User: The target is the flagellar assembly factor FliW from Paenibacillus, with this sequence: MVKQETLHFGEIEIQEDQIIHFPSGMPGFEDYSRFVLLHLDDEIPFSYLQSVDDGNISFIIANPFTFYPEYEFELSQIAKDELDIKSEEDVMVFGIITVHQQSGDGEITMNLLAPIVMNPKLRKAKQVVLHDTAYKTKHKLTVLQDEGNVREGEPSC

The starting minibinder is: RVVRDGGRWRVRAAVLEFSSPISREAQLRFLKFLAKEFGIPIDDDEEDPEYILRAIYRAFFKKQ

Structure prediction before any mutation:
Amino acid sequence: MVKQETLHFGEIEIQEDQIIHFPSGMPGFEDYSRFVLLHLDDEIPFSYLQSVDDGNISFIIANPFTFYPEYEFELSQIAKDELDIKSEEDVMVFGIITVHQQSGDGEITMNLLAPIVMNPKLRKAKQVVLHDTAYKTKHKLTVLQDEGNVREGEPSC
Amino acid sequence: RVVRDGGRWRVRAAVLEFSSPISREAQLRFLKFLAKEFGIPIDDDEEDPEYILRAIYRAFFKKQ
Repeated sequence: MVKQETLHFGEIEIQEDQIIHFPSGMPGFEDYSRFVLLHLDDEIPFSYLQSVDDGNISFIIANPFTFYPEYEFELSQIAKDELDIKSEEDVMVFGIITVHQQSGDGEITMNLLAPIVMNPKLRKAKQVVLHDTAYKTKHKLTVLQDEGNVREGEPSC
Repeated sequence: RVVRDGGRWRVRAAVLEFSSPISREAQLRFLKFLAKEFGIPIDDDEEDPEYILRAIYRAFFKKQ
């Protein structure tokens, strides 16, 4: 059991069985191989991926299918082997959220080119860079529902 | 194989199963940080996580 001081959230308590292992680290953060997933609430699609190795390192992550229902990709055999993925039950997917402080809400983006793929049973994860895709690293967060119009076939009701 | 709709259901279930339990105080700090990052105005002394959650939800999923 570890207590860890974090840059933005104060001290958190981490149990060893909650640690998610990134065997190869993450691109740009290869030295950080241990993270925990911090859940905020079921009503919002955002969570935090907090490094156990450095309290200053964390990522805002989200369910990409909430914002992009048509999102899909092929998971390479190399990634399946590294994560020991044998069926759909072995897969979780997250997109990293980046906030660009230039001007308010218009600069919140999700990386759909390099999703985080996790085997929840084994608590192993990898940031997988997709190839041969039109997805980008900076997709503005626009949900399929008209944020100003809640219309899944009817106006605003 | 292509990962489609199945990833959606697995993300929700896994978050519930694998999330670290956090104190109410830590949850409140995380929600305030998230609101600040998204440019959602929340008073520094706000103590109701449900209010913050609803404000974040409305910023992305405006209901009418």

All structures and binding outcomes here are computational predictions, not measurements. What consequence does editing the binder with p.Gly7Ser/p.Phe18Ala have for binding?

Expert: Essentially none is predicted, so the starting design remains the incumbent. The edits add a serine to a loop and remove an aromatic ring from helix 1, but neither design docks reliably enough to compare contacts.

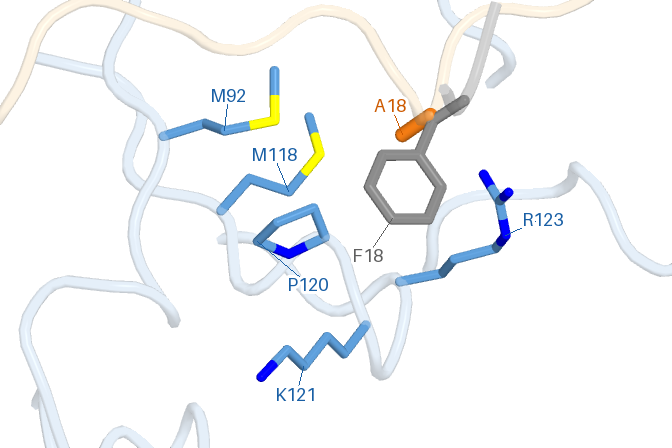
Binder edit p.Phe18Ala, with the old side chain gray, the new one orange, and target Met92, Met118, Pro120 and Arg123 blue. The close-ups each come from a single predicted structure, whose polar contacts are dashed; only those that persist from model to model count as bonds in the text.

User: Could you check whether p.Arg1Lys/p.Ile22Phe gives the target a stronger partner than the incumbent?

Expert: No, the predicted partner is about equivalent, and the incumbent stays. Both loop edits preserve chemical character, positive at position 1 and hydrophobic at 22, and the binder's placement remains uncertain.

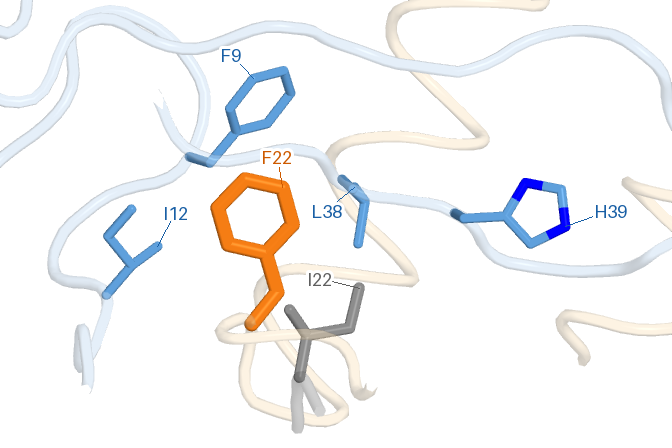
Edit p.Ile22Phe beside target Phe9, Ile12, Leu38 and His39.

User: Does p.Arg1Asn/p.Arg12Lys/p.Phe38Asn/p.Lys62Arg weaken the interaction?

Expert: Yes, it weakens the modelled interaction and is dropped. The sharpest chemical change replaces a helix 2 ring with a small amide at position 38, but there are no dependable contacts to establish a cause.

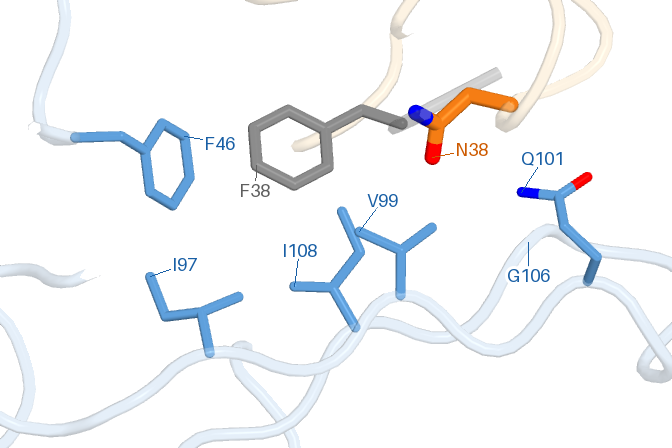
Edit p.Phe38Asn among target Phe46, Ile97, Val99 and Ile108.

User: Explain whether p.Arg4Asn/p.Ser20Arg/p.Leu34Pro/p.Phe38Val gains or loses affinity.

Expert: It loses predicted affinity, so the incumbent stands. Proline at 34 could disrupt helix 2, and valine at 38 offers less hydrophobic surface. Both are inferences from chemistry, since the docking is unresolved.

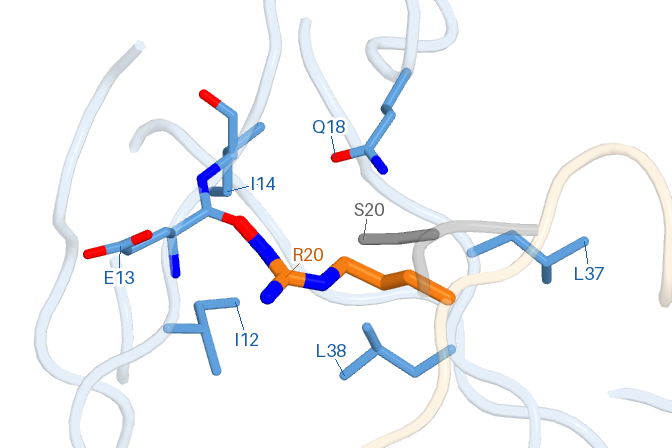
Edit p.Ser20Arg near target Gln18, Leu37 and Leu38.

User: What does p.Leu31Trp/p.Phe61Asn do to binding?

Expert: Binding is predicted to become weaker, and neither edit is kept. Helix 2 gains a bulky ring while helix 3 loses one. Without a trustworthy complex, neither change can be tied to a contact.

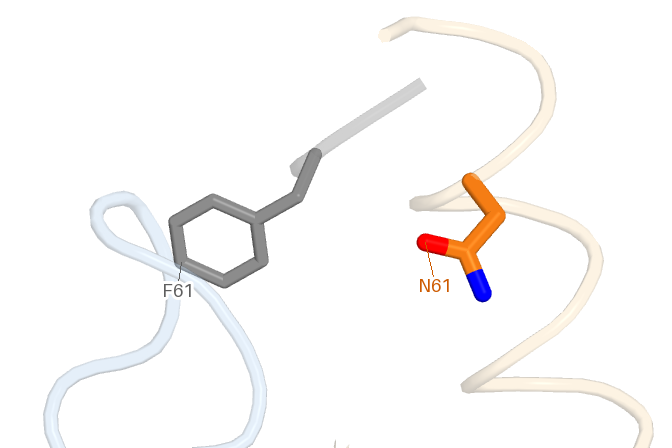
Edit p.Phe61Asn, with the old binder overlaid on the new pose and no target residue close enough to draw.

User: Would p.Arg4Lys/p.Phe18Tyr/p.Leu34Phe/p.Phe38His give the target a stronger partner?

Expert: No, a weaker one by prediction, and it is discarded. There is still no settled placement to explain why, although every design that replaces binder Phe38 has so far lost ground.

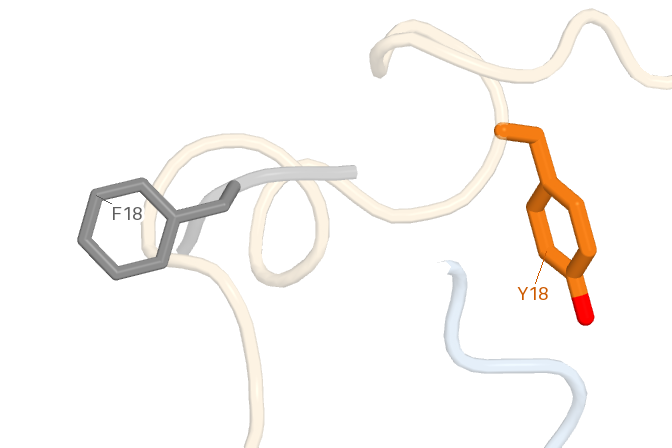
Edit p.Phe18Tyr, with the old binder superimposed on the new pose and no target residue within drawing range.

User: Does p.Arg4Glu/p.Arg10Gln/p.Phe30Tyr/p.Leu34Ile weaken the interaction?

Expert: Yes, the computed interaction weakens, leaving the incumbent in place. The edits remove positive charge from the opening loop and helix 1, and add a hydroxyl and a beta-branched side chain to helix 2. The docking is too uncertain to say which matters.

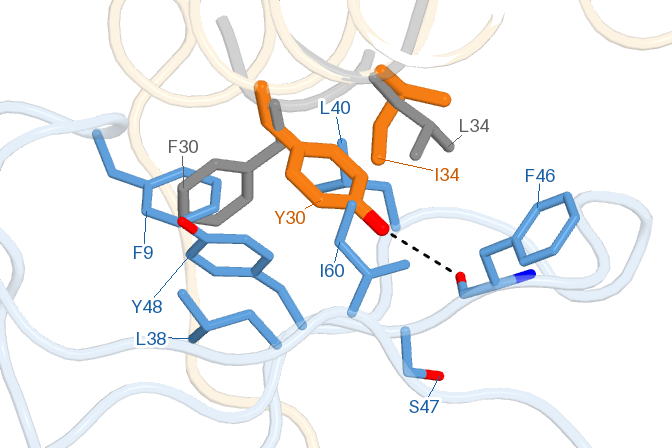
Edits p.Phe30Tyr/p.Leu34Ile with target Phe9, Leu40, Phe46 and Tyr48.

User: Does p.Val2Ser/p.Phe18Ile/p.Phe30Leu/p.Leu53Phe gain or lose affinity against the incumbent?

Expert: Neither; predicted affinity is roughly conserved, and the edits are not adopted. Each helix exchanges one hydrophobic residue for another and the opening loop becomes more polar, without producing a convincing placement.

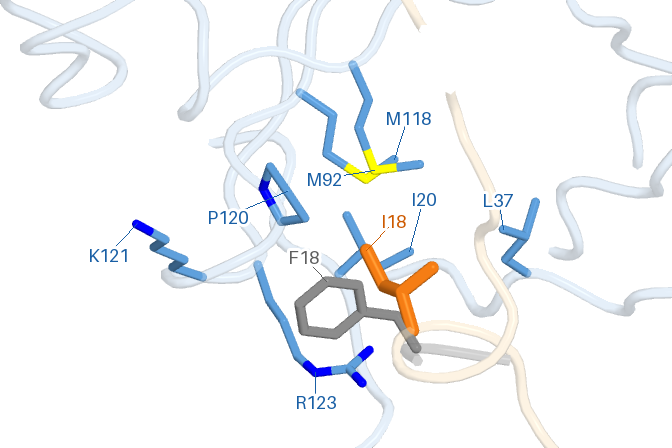
Edit p.Phe18Ile among target Ile20, Leu37, Met92 and Met118.

User: What consequence does p.Arg1Gln/p.Ala14Arg/p.Gln27Arg/p.Lys62Gly have for binding?

Expert: Predicted binding becomes stronger, and this design becomes the incumbent. The binder now has a defined position on the target. Its Arg14, in helix 1, hydrogen-bonds to the backbone of target Glu89 and lies against Met92 and Pro120, using reach that alanine lacks. Its Arg27, in helix 2, bonds to the backbone of target Leu40 and forms a salt bridge with Asp41, which neutral glutamine cannot do. Binder Gln1 and Gly62 only graze the target, so the arginines are plausible contributors, though neither is tested alone.

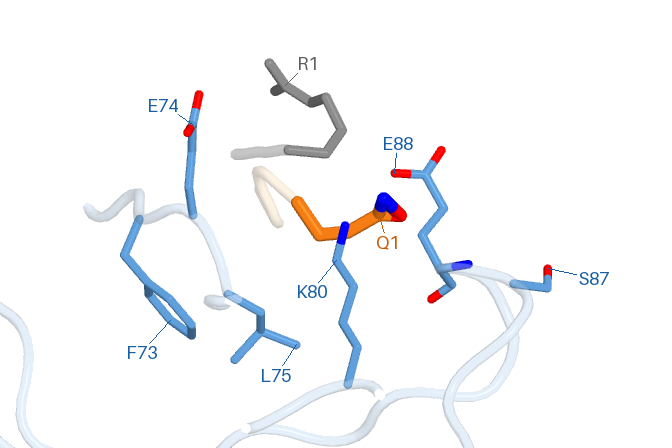
Edit p.Arg1Gln near target Phe73, Glu74, Leu75 and Lys80.

User: Could you check whether p.Val3Thr/p.Phe18Tyr/p.Phe30Tyr/p.Phe60Tyr makes a stronger partner than this incumbent?

Expert: No, a comparable one is predicted, so the incumbent stays. Each edit introduces a hydroxyl. Binder Tyr30 gains a hydrogen bond to target Gln50 but loses Ile12, binder Tyr18 loses target Ile20 and Leu37, and binder Tyr60 loses target Phe67, Leu141 and Val143. Binder Thr3 remains peripheral. The new bond and added loop packing against target Val36 and Leu38 may offset the losses.

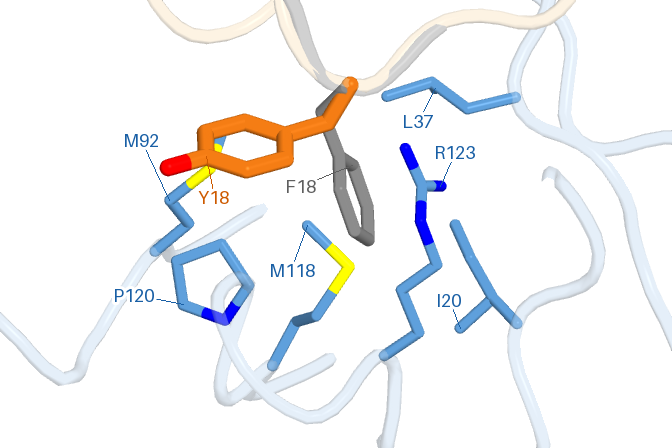
Edit p.Phe18Tyr with target Ile20, Leu37, Met92 and Met118.

User: Does p.Gln1Asn/p.Arg4Tyr/p.Leu31Lys/p.Phe61His weaken the interaction?

Expert: Yes, it greatly weakens the predicted interaction and is rejected. The binder no longer docks reliably. In the incumbent, its Leu31 rests on target Leu40, and its Phe61 on target Pro45, Thr66 and Phe67. Charged or polar replacements probably suit these largely nonpolar surfaces poorly, though the loop edits may contribute.

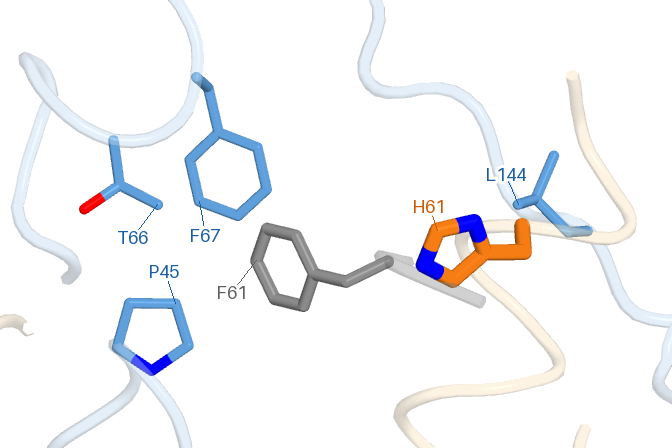
Edit p.Phe61His, with the variant overlaid on the earlier pose, beside target Pro45, Thr66 and Phe67.

User: Explain whether p.Phe18Tyr/p.Ser19His/p.Phe38Gln/p.Gly62Val gains or loses affinity.

Expert: It loses a great deal of predicted affinity and is dropped. Its placement also becomes uncertain. Binder Phe38 normally sits among target Phe46, Ile97, Val99 and Ile108, a hydrophobic patch unlikely to favor glutamine. Binder Tyr18 is tolerated in an earlier design, making it a lesser suspect, but enlarging binder Ser19 beside target Leu37 and His39 could also hurt.

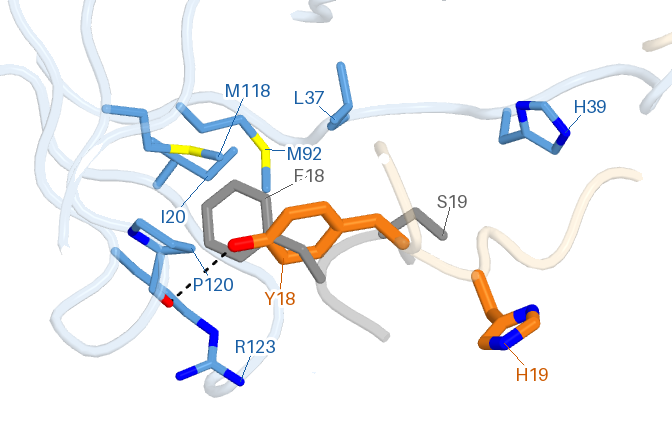
Edits p.Phe18Tyr/p.Ser19His near target Leu37, His39, Met92 and Arg123.

User: How does p.Val11Arg/p.Phe33His affect binding?

Expert: Modelled binding becomes stronger, and both edits carry forward. In helix 1, valine at 11 only skims target Asn63, whereas the longer arginine lies against Asn63 and Phe65. In helix 2, histidine at 33 preserves the ring's packing with target His8, Phe9 and Tyr48 while adding a hydrogen bond to Tyr48. Together these gains apparently outweigh losses elsewhere, including binder Arg14's bond to target Glu89.

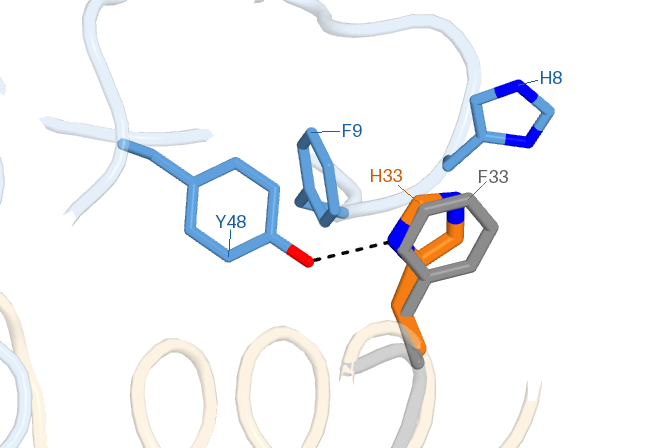
Edit p.Phe33His against target His8, Phe9 and Tyr48.

User: Does p.Ser20Val/p.Ala59Leu give the target a stronger partner?

Expert: No, a weaker one is predicted, and the incumbent holds. Binder Val20, in the loop after helix 1, keeps serine's backbone pairing with target Leu37 and adds packing with Val36 and Leu38. Binder Leu59, in helix 3, trades a backbone hydrogen bond with target Leu144 for contact with Val143. These contacts do not clearly explain the decline.

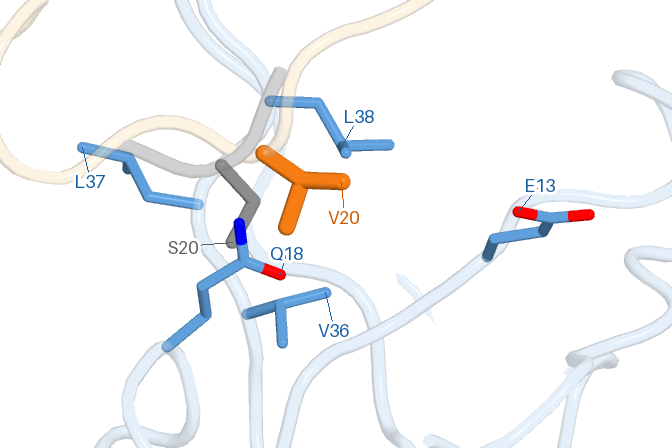
Edit p.Ser20Val beside target Gln18, Val36, Leu37 and Leu38.

User: Does p.Phe30Leu/p.Ala59Leu weaken the interaction?

Expert: No, the predicted interaction tightens, making this the incumbent. Binder Leu30 meets target Phe9, Leu38, Leu40 and Tyr48 just as phenylalanine does, so that patch does not seem to need a ring. Binder Leu59 makes the same trade as before, while binder Gln1 gains a backbone bond with target Leu75 and binder Ile56 regains target Ile44. Since p.Ala59Leu appears in both a losing and a winning design, the difference probably lies at positions 20 and 30.

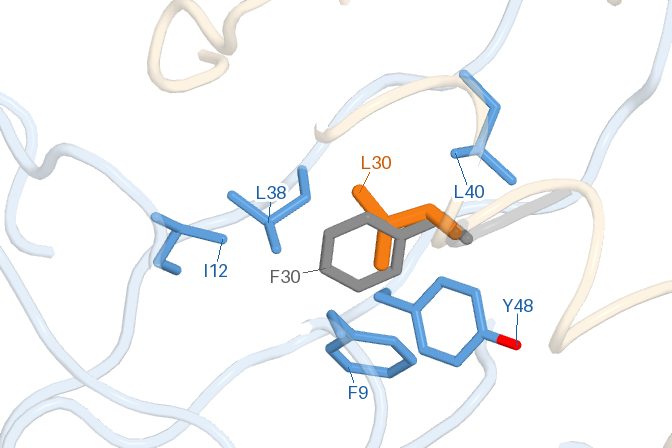
Edit p.Phe30Leu among target Phe9, Leu38, Leu40 and Tyr48.

User: Does p.Val3Thr/p.Ile56Tyr gain or lose affinity against the incumbent?

Expert: It suffers a large loss of computed affinity and is discarded. Binder Thr3 loses valine's packing and backbone pairing with target Phe73, which binder Val2 takes over, and binder Arg4 loses its salt bridge to target Glu72. In helix 3, tyrosine at 56 keeps target Ile44 but loses Phe46. Either the shifted loop or a poor fit of the larger, more polar ring could be responsible.

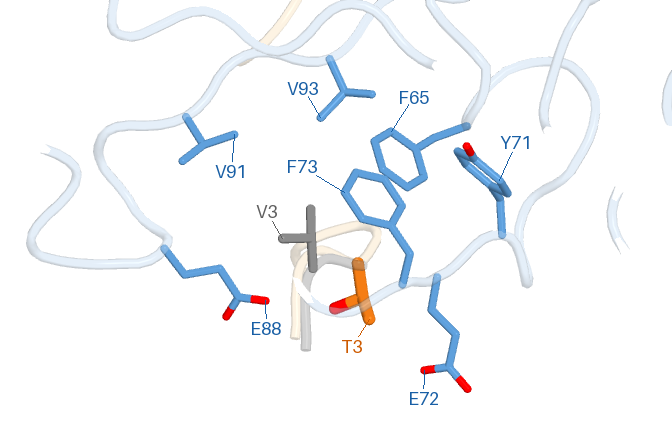
Edit p.Val3Thr near target Phe65, Glu72, Phe73 and Glu88.

User: What consequence does p.Val3Leu/p.Arg4Glu/p.Ala26Val/p.Lys63Ala have for binding?

Expert: Expected binding is about unchanged, so the incumbent stays. Binder positions 3 and 4 let go of target Phe73 and Glu72, and position 63 has no lasting contact either way. Binder Val26, in helix 2, now packs against target Ile12, which alanine hardly reaches. Either new packing compensates or the opening loop contributes little.

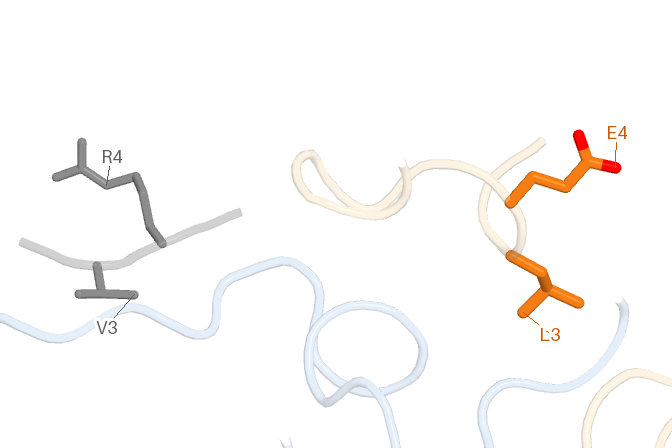
Edits p.Val3Leu/p.Arg4Glu, with the old binder overlaid on the new pose and no target residue near enough to show.

User: Could you check whether p.Val15Met/p.Leu16Arg/p.Ala26Glu/p.Leu53Val gives the target a stronger partner?

Expert: Yes, a stronger partner is predicted, and all these edits are kept. In helix 1, methionine at 15 extends valine's contact with target Met92 to Leu37, His39 and Phe94. Arginine at 16 replaces a scarcely engaged leucine and forms a salt bridge with target Asp42. Binder Glu26 rests on target Ile12 and hydrogen-bonds to the backbone of Glu13, while binder Val53 keeps target Asp41 but loses Ile44. Binder Arg12 also pairs with target Glu43. Fuller packing and better charge matching probably help, though no edit is isolated.

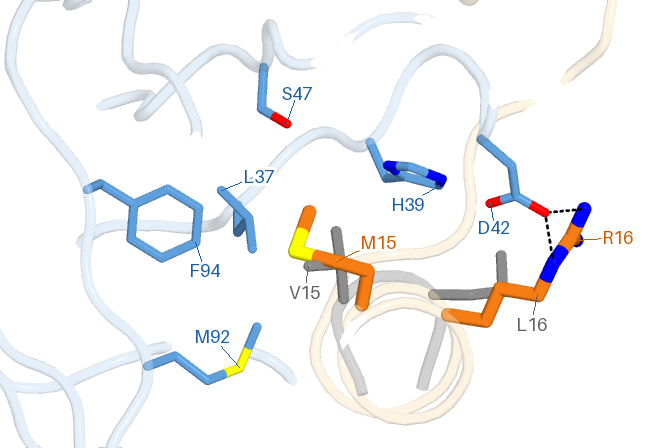
Edits p.Val15Met/p.Leu16Arg with target Leu37, His39, Asp42, Met92 and Phe94.

User: Does p.Val3Ala/p.Asp5Ser weaken the interaction?

Expert: No, the modelled interaction is essentially unaffected, and the incumbent remains. Binder Ala3 leaves target Phe73 and Leu75 for Phe65, which binder position 5 no longer touches, and the salt bridge to target Glu72 disappears. Loop contacts again seem dispensable, suggesting that p.Ile56Tyr is the likelier cause of the large loss it shares with p.Val3Thr.

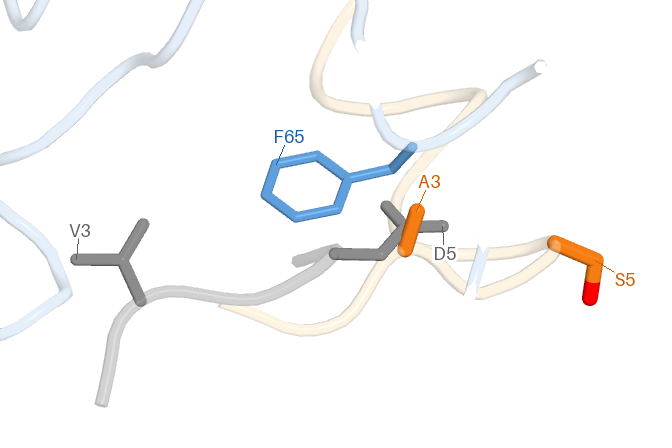
Edits p.Val3Ala/p.Asp5Ser beside target Phe65, with the old binder overlaid on the new pose.

User: Which design is best overall?

Expert: The incumbent, which is predicted to bind far better than the start. It carries p.Arg1Gln/p.Val11Arg/p.Ala14Arg/p.Val15Met/p.Leu16Arg/p.Ala26Glu/p.Gln27Arg/p.Phe30Leu/p.Phe33His/p.Leu53Val/p.Ala59Leu/p.Lys62Gly.

Its sequence is: QVVRDGGRWRRRARMREFSSPISREERLRLLKHLAKEFGIPIDDDEEDPEYIVRAIYRLFFGKQ

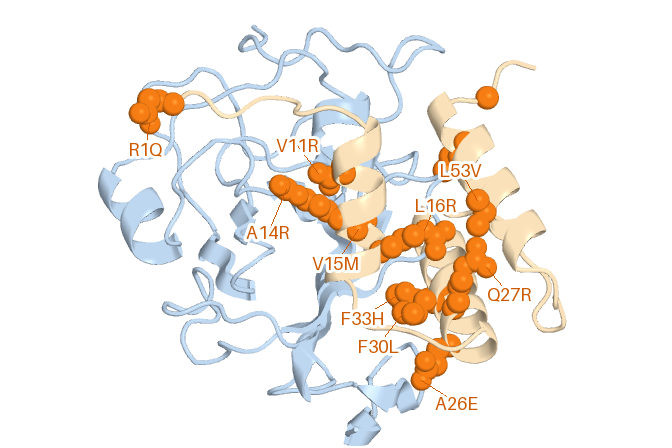
The whole final complex, with the target pale blue, the binder pale orange and side chains that differ from the start as orange spheres.

User: What does this target want from a binder?

Expert: The predictions favor hydrophobic anchors on all three helices, though each position's role is inferred from grouped edits. Binder Met15 and Phe18 cover the patch around target Leu37 and Met92. Binder Leu30, Leu31, Leu34 and Phe38 follow the surface formed by target Leu40, Phe46, Tyr48 and Ile108. Binder Ile56, Phe60 and Phe61 cover target Ile44, Phe46 and Phe67.

Around those anchors, they favor long polar side chains: binder arginines at 12, 16 and 27 facing the target's acidic Asp41 to Glu43 stretch, and binder Arg11, Arg14 and Glu26 reaching the target's backbone. At position 33, histidine offers both packing and a hydrogen bond.

They disfavor designs with polar residues at 31, 38 or 61, tyrosine at 56 or valine at 20. Adding hydroxyls to the aromatic anchors or reworking positions 3 to 5 brings no predicted gain in the combinations tried.